Mutating a helical minibinder against bacterial thymidylate synthase

Target sequence: MDVIDQASQSEELVVNKSKFIGYTLVAQSRSGFLTQVHNIQKKNPGCNHIAFAYQIKTQSGVDSYFNDAGEPSGTAGKPLLNILEMKHITNSGLAVVRFYGGINLGTGGLARAYSKAGMMALSKTKLTPFVSLFYYNLTIKYNMLEIITNVIQKNDGIILDKDFGENVMLLIQLTKEGADEIVMHYPSVSINEREQPS

Starting binder: MNKRVEREFEEAARAMLKIAQVDGMSPKEFKKALKNMIKSFLKEYSPEERKKLEKELSKIAKRMERKFKRLLRRRRRQ

This is the structural model for those sequences.
Amino acid sequence: MDVIDQASQSEELVVNKSKFIGYTLVAQSRSGFLTQVHNIQKKNPGCNHIAFAYQIKTQSGVDSYFNDAGEPSGTAGKPLLNILEMKHITNSGLAVVRFYGGINLGTGGLARAYSKAGMMALSKTKLTPFVSLFYYNLTIKYNMLEIITNVIQKNDGIILDKDFGENVMLLIQLTKEGADEIVMHYPSVSINEREQPS
Amino acid sequence: MNKRVEREFEEAARAMLKIAQVDGMSPKEFKKALKNMIKSFLKEYSPEERKKLEKELSKIAKRMERKFKRLLRRRRRQ
């Protein structure tokens, strides 16, 4: 699966006097995504609809969601989710703002307009491979510190917290593959997966 | 034997220095971390060996403390 590399905004798309503006968003959580949608709504006072869709990787799979935002069922957010699904996009999503122009587009016209606005925003971005990171507590001896920090860095891991006591205790984010490398090659290291710290 | 331990200690101290720079650790905290690291390295040695090794490891630790303080001063100038 891939992730959208940055937030973006499309040019205005005008269809029968209605205006559509597409947005790409990057988020690690549902709440993070929805906060950004709220901010887009604030930047577009007087918009009639703000439809959106996202996909976010979780422990149990992919959380897929769409919101048609008061448009006829399946005509706004669903076309956006279809884009995310077809392009295998995760930890990101699409939002489209509509300003009603007074002319009815019909369900087919609506779906095409929302999809086109979403695609226009996406075209301003690149897709990069998504890498799942998990939280781990490590307990390591000092003589392993350089070796283990190099393994973490090699696997694009992040050290979030550390304690230099009798042993070194680390809180890290790391790929499952990186954690498995530590377990396999460095059995003296205590490593335990944990939930995201508060 | 002692040269191997000193090299391993210096490698660990360099790794700690890198982490301390990114994390914004104080010089006092860094000095305490180095003292804890010396204690950890010495645990597997006899009391006689510990005395000799502690001397050498403390020299390395003092060099790392000075390097850390210099790097903090350069950062403040920028």

The site on the target, a bacterial thymidylate synthase, comprised a helical stretch (Tyr142, Asn143, Leu145, Glu146, Thr149), a strand (Ile159 to Lys162, and Phe164) and a loop (Gly165, Glu166). The binder laid two helices across it. It had 78 residues, so all higher residue numbers belong to the target. Every structure and binding effect here, however plausible, was computed rather than measured.

Each variant was made from, and compared with, the working design, the best one up to that point.

1. E11K reversed the charge of binder Glu11, which sat on the first helix near the target's Glu146. The mutation was predicted to improve binding and was kept. Lys11 rested against Glu146 without a salt bridge, so relief of repulsion was the likely benefit. Binder Ser40 lost its hydrogen bond to the Glu166 backbone.

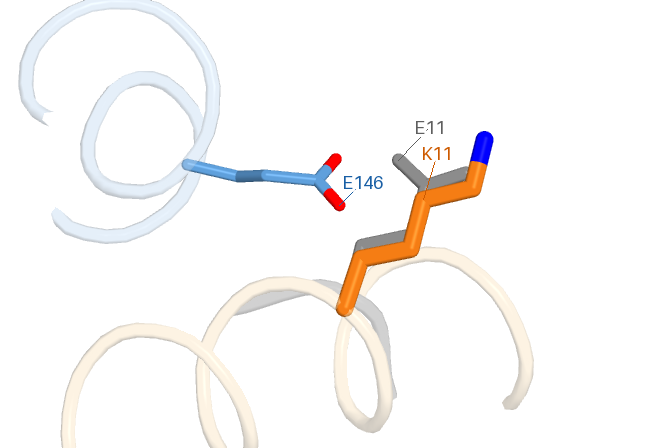
E11K beside target Glu146, with the old side chain gray, the new one orange and the target blue. Throughout, dashed lines are the polar contacts of just the one model drawn; only those that persist from model to model count as bonds in the text.

2. A12M enlarged a first-helix alanine that only grazed Tyr142 and Leu145. Predicted binding was impaired. Met12 reached Tyr142 and Asn143, and Ser40 regained its hydrogen bond, but the space may have been too tight for methionine.

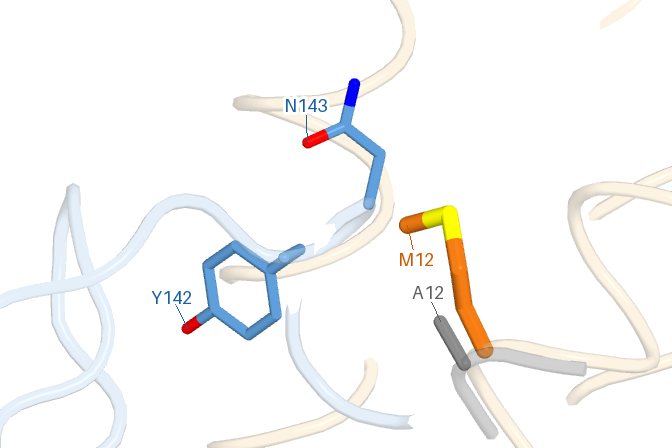
A12M with target Tyr142 and Asn143.

3. D23E/A33M/M37L altered Asp23, salt-bridged to Lys162 but close to the acidic Asp161, and two second-helix residues, Ala33 on Phe164 and Met37 on Tyr142. Together they were predicted to impair binding severely. No reliable pose emerged, and no single mutation could be blamed.

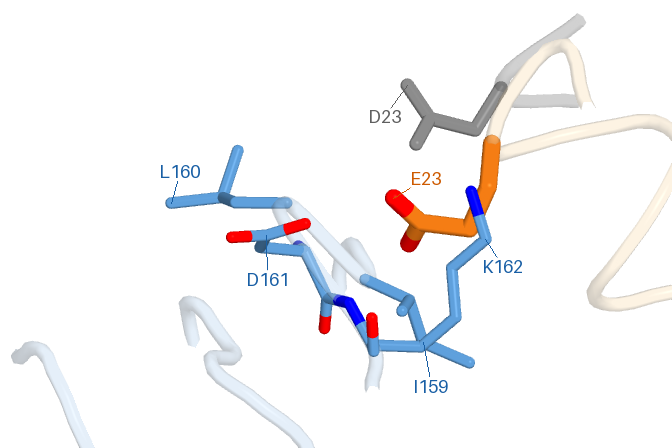
D23E, laid onto the earlier pose, with target Ile159 to Lys162.

4. K43R exchanged the second-helix lysine that paired with Glu166. Predicted binding was essentially unchanged, and Lys43 stayed. Arginine made the same salt bridge, suggesting that either positive side chain served.

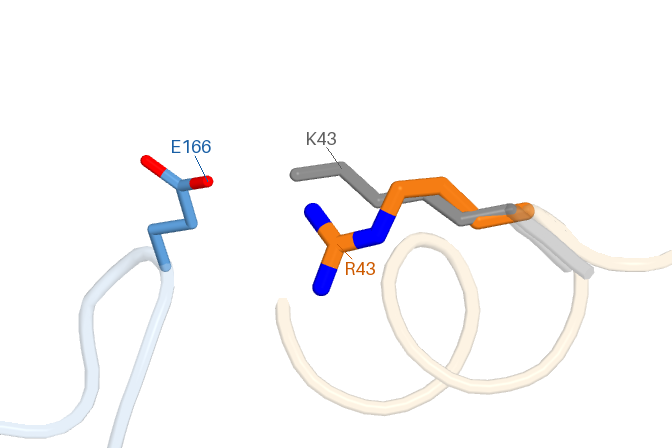
K43R with target Glu166.

5. F41Y added a hydroxyl to the second-helix ring lying against Tyr142 and Asn143. This made little difference to predicted binding, so Phe41 remained. Tyr41 touched only Tyr142 while Ser40 recovered its hydrogen bond, perhaps an even trade.

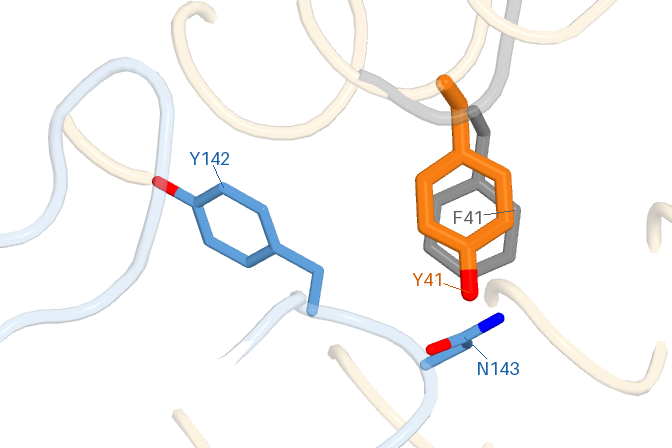
F41Y with target Tyr142 and Asn143.

6. A33L put a larger hydrophobic side chain where Ala33 met Phe164. It was predicted to impair binding greatly. Leu33 touched both Tyr142 and Phe164, but the first helix lost contacts from Lys11 to Glu146, Ala15 to Leu145 and Ile19 to Ile159. Although Met16 gained Leu145, the added bulk probably disturbed how the binder was seated.

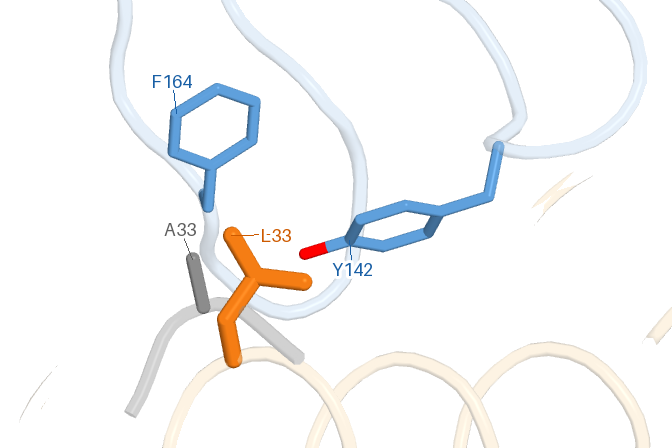
A33L with target Tyr142 and Phe164.

7. M16D/D23T/N36K replaced Met16, which spanned Tyr142 and Phe164; Asp23, the partner of Lys162; and Asn36, which touched Gly165 and hydrogen-bonded to the Phe164 backbone. Modelled binding was badly impaired, with no dependable pose. A charge placed against two aromatic rings was a plausible cause, though it was not tested alone.

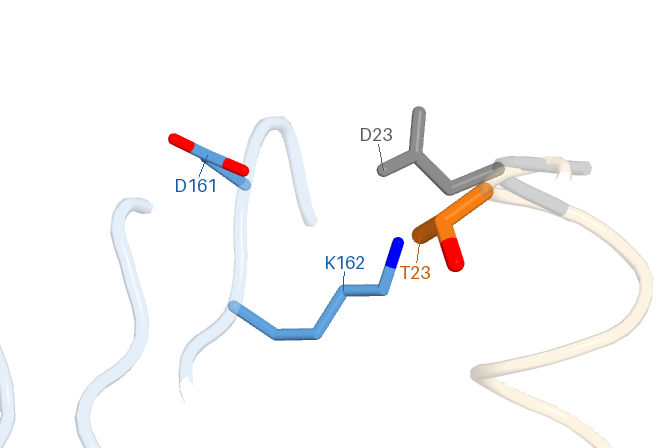
D23T, laid onto the earlier pose, with target Asp161 and Lys162.

8. K11E/A12S/N36R changed the lysine on Glu146, the alanine near Tyr142 and the asparagine bonded to Phe164. The combination was predicted to impair binding. Ser12 hydrogen-bonded to the Tyr142 backbone, but Glu11 again faced a like charge, and Arg36 kept only the Gly165 contact. Those costs may have outweighed the new bond.

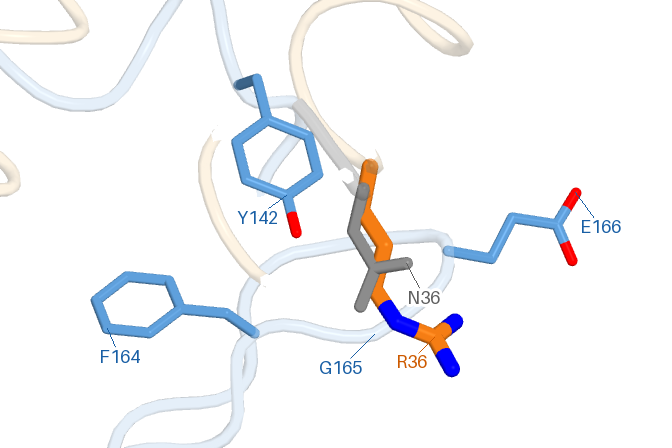
N36R with target Tyr142 and Phe164 to Glu166.

9. A15I/I19P/M25E altered Ala15, on Leu145 and Glu146; Ile19, amid Leu145, Thr149, Ile159, Lys162 and Phe164; and the loop's Met25, on Lys162 and Phe164. A large impairment of binding was predicted, and the binder could not be placed with confidence. Proline may have disrupted the first helix, though crowding at 15 or charge at 25 could have contributed.

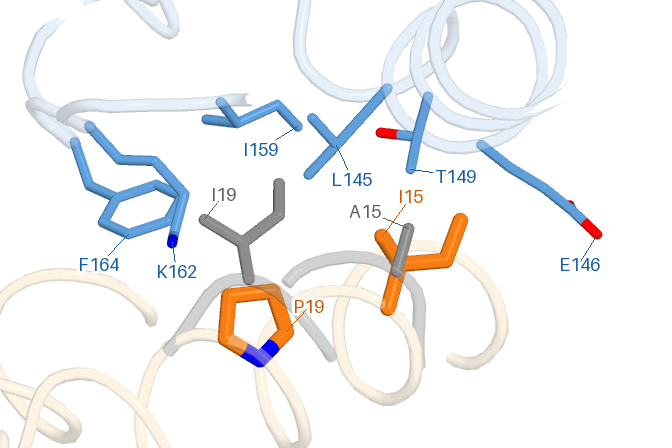
I19P and A15I with target Leu145, Glu146, Thr149, Ile159, Lys162 and Phe164.

10. R4E/D23F/N36H changed Arg4, which had no lasting target contact, Asp23 beside Asp161 and Lys162, and Asn36 at Phe164 and Gly165. This variant was predicted to improve binding and became the working design. Phe23 lay along Ile159 to Lys162, His36 touched Tyr142 and Gly165, and Glu4 remained unengaged. Broader packing and less repulsion from Asp161 may have repaid the lost salt bridge, backbone hydrogen bond and contact between Ile19 and Leu145, but the individual contributions could not be separated.

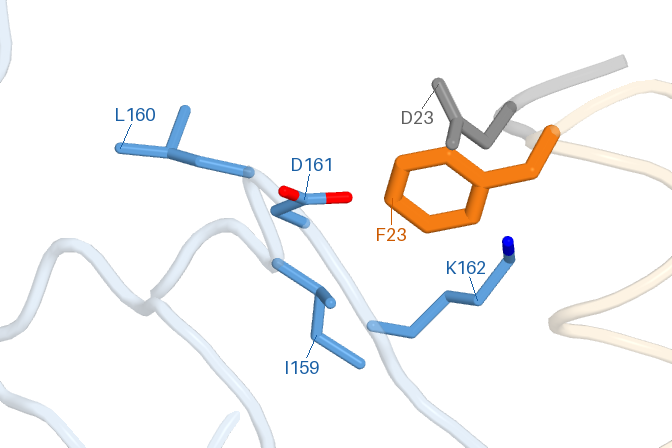
D23F with target Ile159 to Lys162.

11. K43V substituted a short, uncharged residue for the lysine paired with Glu166. Predicted binding was sharply impaired, and no trustworthy pose remained. Since arginine had been tolerated, the salt bridge probably mattered, although valine also suits helices poorly.

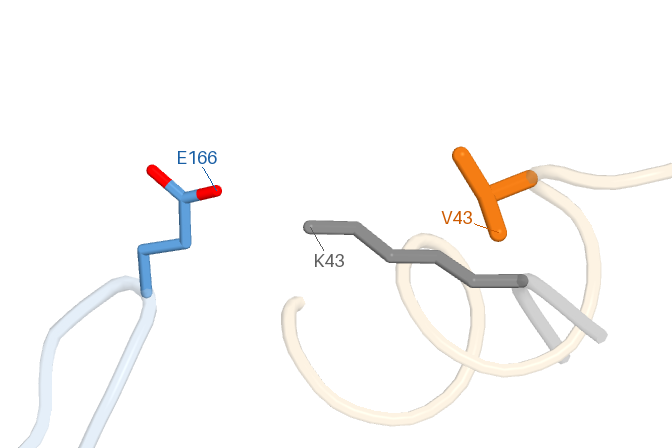
K43V with target Glu166.

12. S40T added a methyl group to the second-helix serine against Tyr142. It was predicted to impair binding severely. There was no reliable pose to explain why, but branching next to the backbone may have crowded the tyrosine or strained the helix.

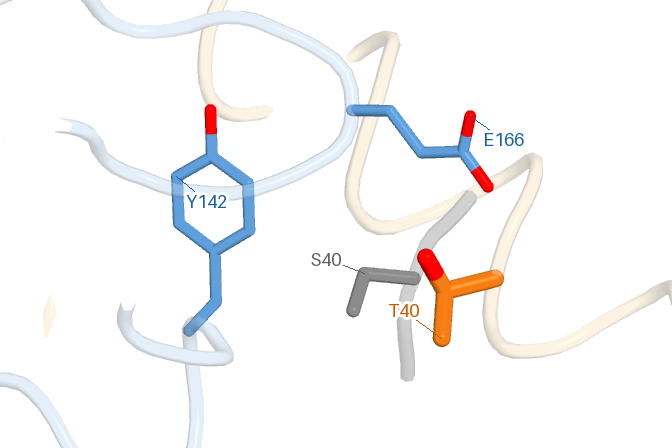
S40T with target Tyr142 and Glu166.

13. I19S put a small polar residue in place of the isoleucine touching Ile159, Lys162 and Phe164. Computed binding was greatly impaired, leaving the pose uncertain. This single mutation suggested that Ile19 was a hydrophobic anchor.

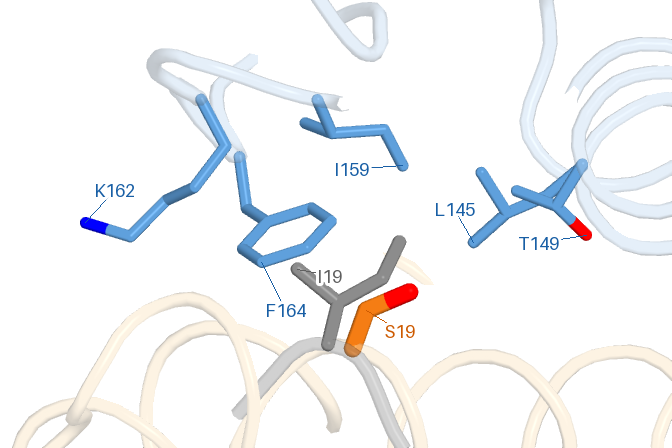
I19S, laid onto the earlier pose, with target Leu145, Thr149, Ile159, Lys162 and Phe164.

14. F23Y/S40N modified the ring along the target strand and the serine on Tyr142. The pair was predicted to impair binding heavily. Tyr23 made hydrogen bonds to the Ile159 backbone and, through its own backbone, to Lys162, while Asn40 bonded to the Glu166 backbone. However, position 23 lost Leu160 and Asp161, and His36 left Tyr142. The new bonds apparently did not replace that packing.

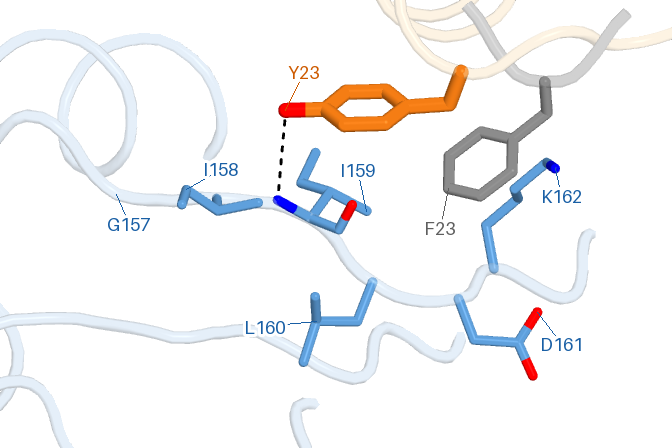
F23Y with target Gly157 to Lys162.

15. M16V/F23N/S40M replaced Met16 on Tyr142 and Phe164, Phe23 on the strand, and Ser40 on Tyr142. The prediction was for strongly impaired binding. Val16 kept both partners, Met40 added Glu166, and Asn23 hydrogen-bonded to the strand but covered less of it. Ile19 and Gly24 even gained contacts, so contacts alone explained little; the missing ring or the bulk at 40 may have mattered.

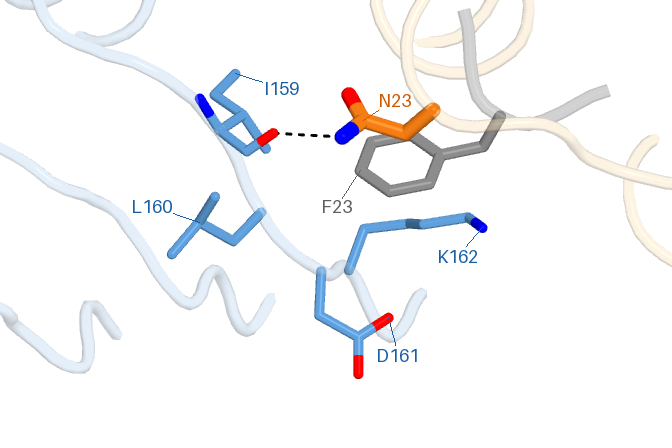
F23N with target Ile159 to Lys162.

16. M37F swapped the flexible methionine on Tyr142 for a rigid ring. This was predicted to impair binding. Phe37 kept the contact, and Ala12, Ile19 and Ser40 made new ones, but His36 and Phe41 both lost Tyr142, and His36 also lost Gly165. The ring probably displaced its neighbors.

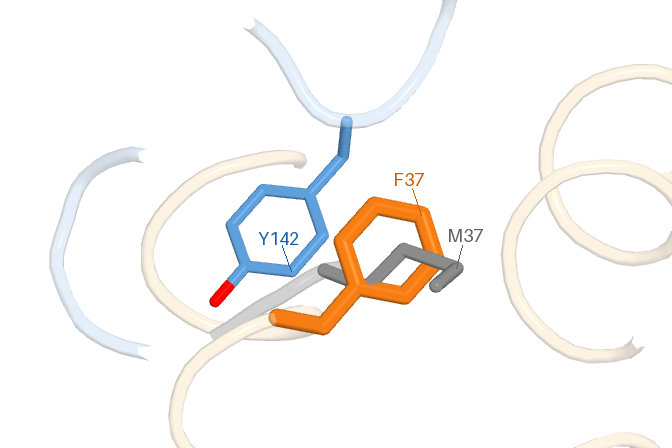
M37F with target Tyr142.

17. K11F/K43L put hydrophobic residues in place of the lysines facing Glu146 and Glu166. Severely impaired binding was predicted, without a credible pose. That fitted a need for positive charge opposite these glutamates, as K43V had suggested for Glu166, though neither mutation was isolated.

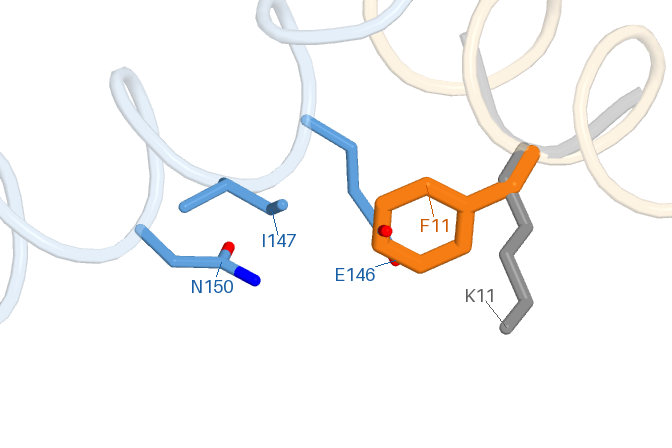
K11F, laid onto the earlier pose, with target Glu146, Ile147 and Asn150.

18. K11R/A12S changed the lysine resting on Glu146 and the alanine grazing Tyr142 and Leu145. The pair was predicted to improve binding and was kept. Arg11 formed a salt bridge with Glu146, Ser12 hydrogen-bonded to the Tyr142 backbone, and binder Glu8 reached Asn143. Either mutation may have helped, since these contacts came without sacrificing established packing.

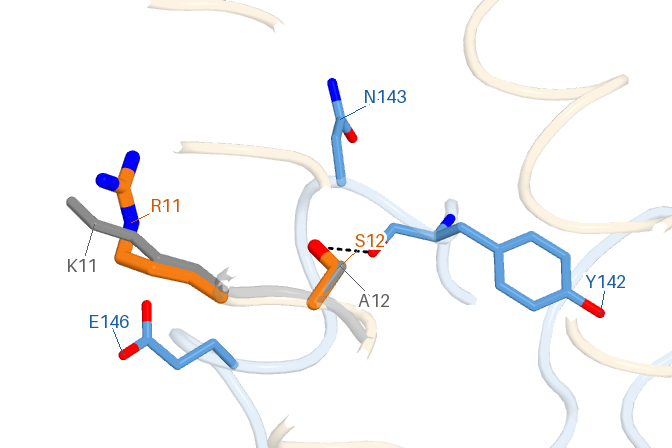
K11R and A12S with target Tyr142, Asn143 and Glu146.

Variant 18 was the best overall. It carried R4E/K11R/A12S/D23F/N36H on top of variant 1, so that the original Glu11 ended as arginine. Its interface was confidently modelled, and its predicted binding was far better than at the start.

Final binder: MNKEVEREFERSARAMLKIAQVFGMSPKEFKKALKHMIKSFLKEYSPEERKKLEKELSKIAKRMERKFKRLLRRRRRQ

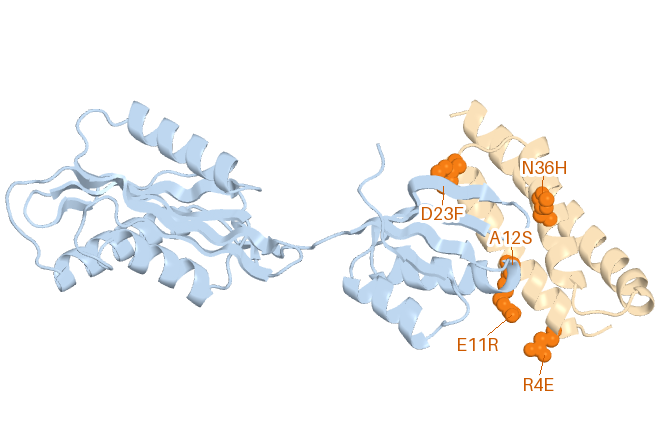
The final complex, with the target pale blue, the binder pale orange and side chains that differ from the start as orange spheres.

The predictions favored a hydrophobic center with positive charges on its flanks. Binder Met16, Ile19, Met25, Met37 and Phe41 covered the target's Tyr142, Phe164 and Ile159, with the clearest evidence for a substantial hydrophobic residue at 19. Position 43 favored lysine or arginine opposite Glu166, and position 11 a positive residue opposite Glu146. Phe23 along the strand, His36 by Gly165 and Ser12 at the Tyr142 backbone were favored only as parts of combinations.

The predictions argued against bulk at 12 and 33, a ring at 37 and removing the charge at 43, and every variant that replaced Ser40 did much worse. Extra hydrogen bonds appeared worthwhile only when the surrounding packing and charge pairing survived.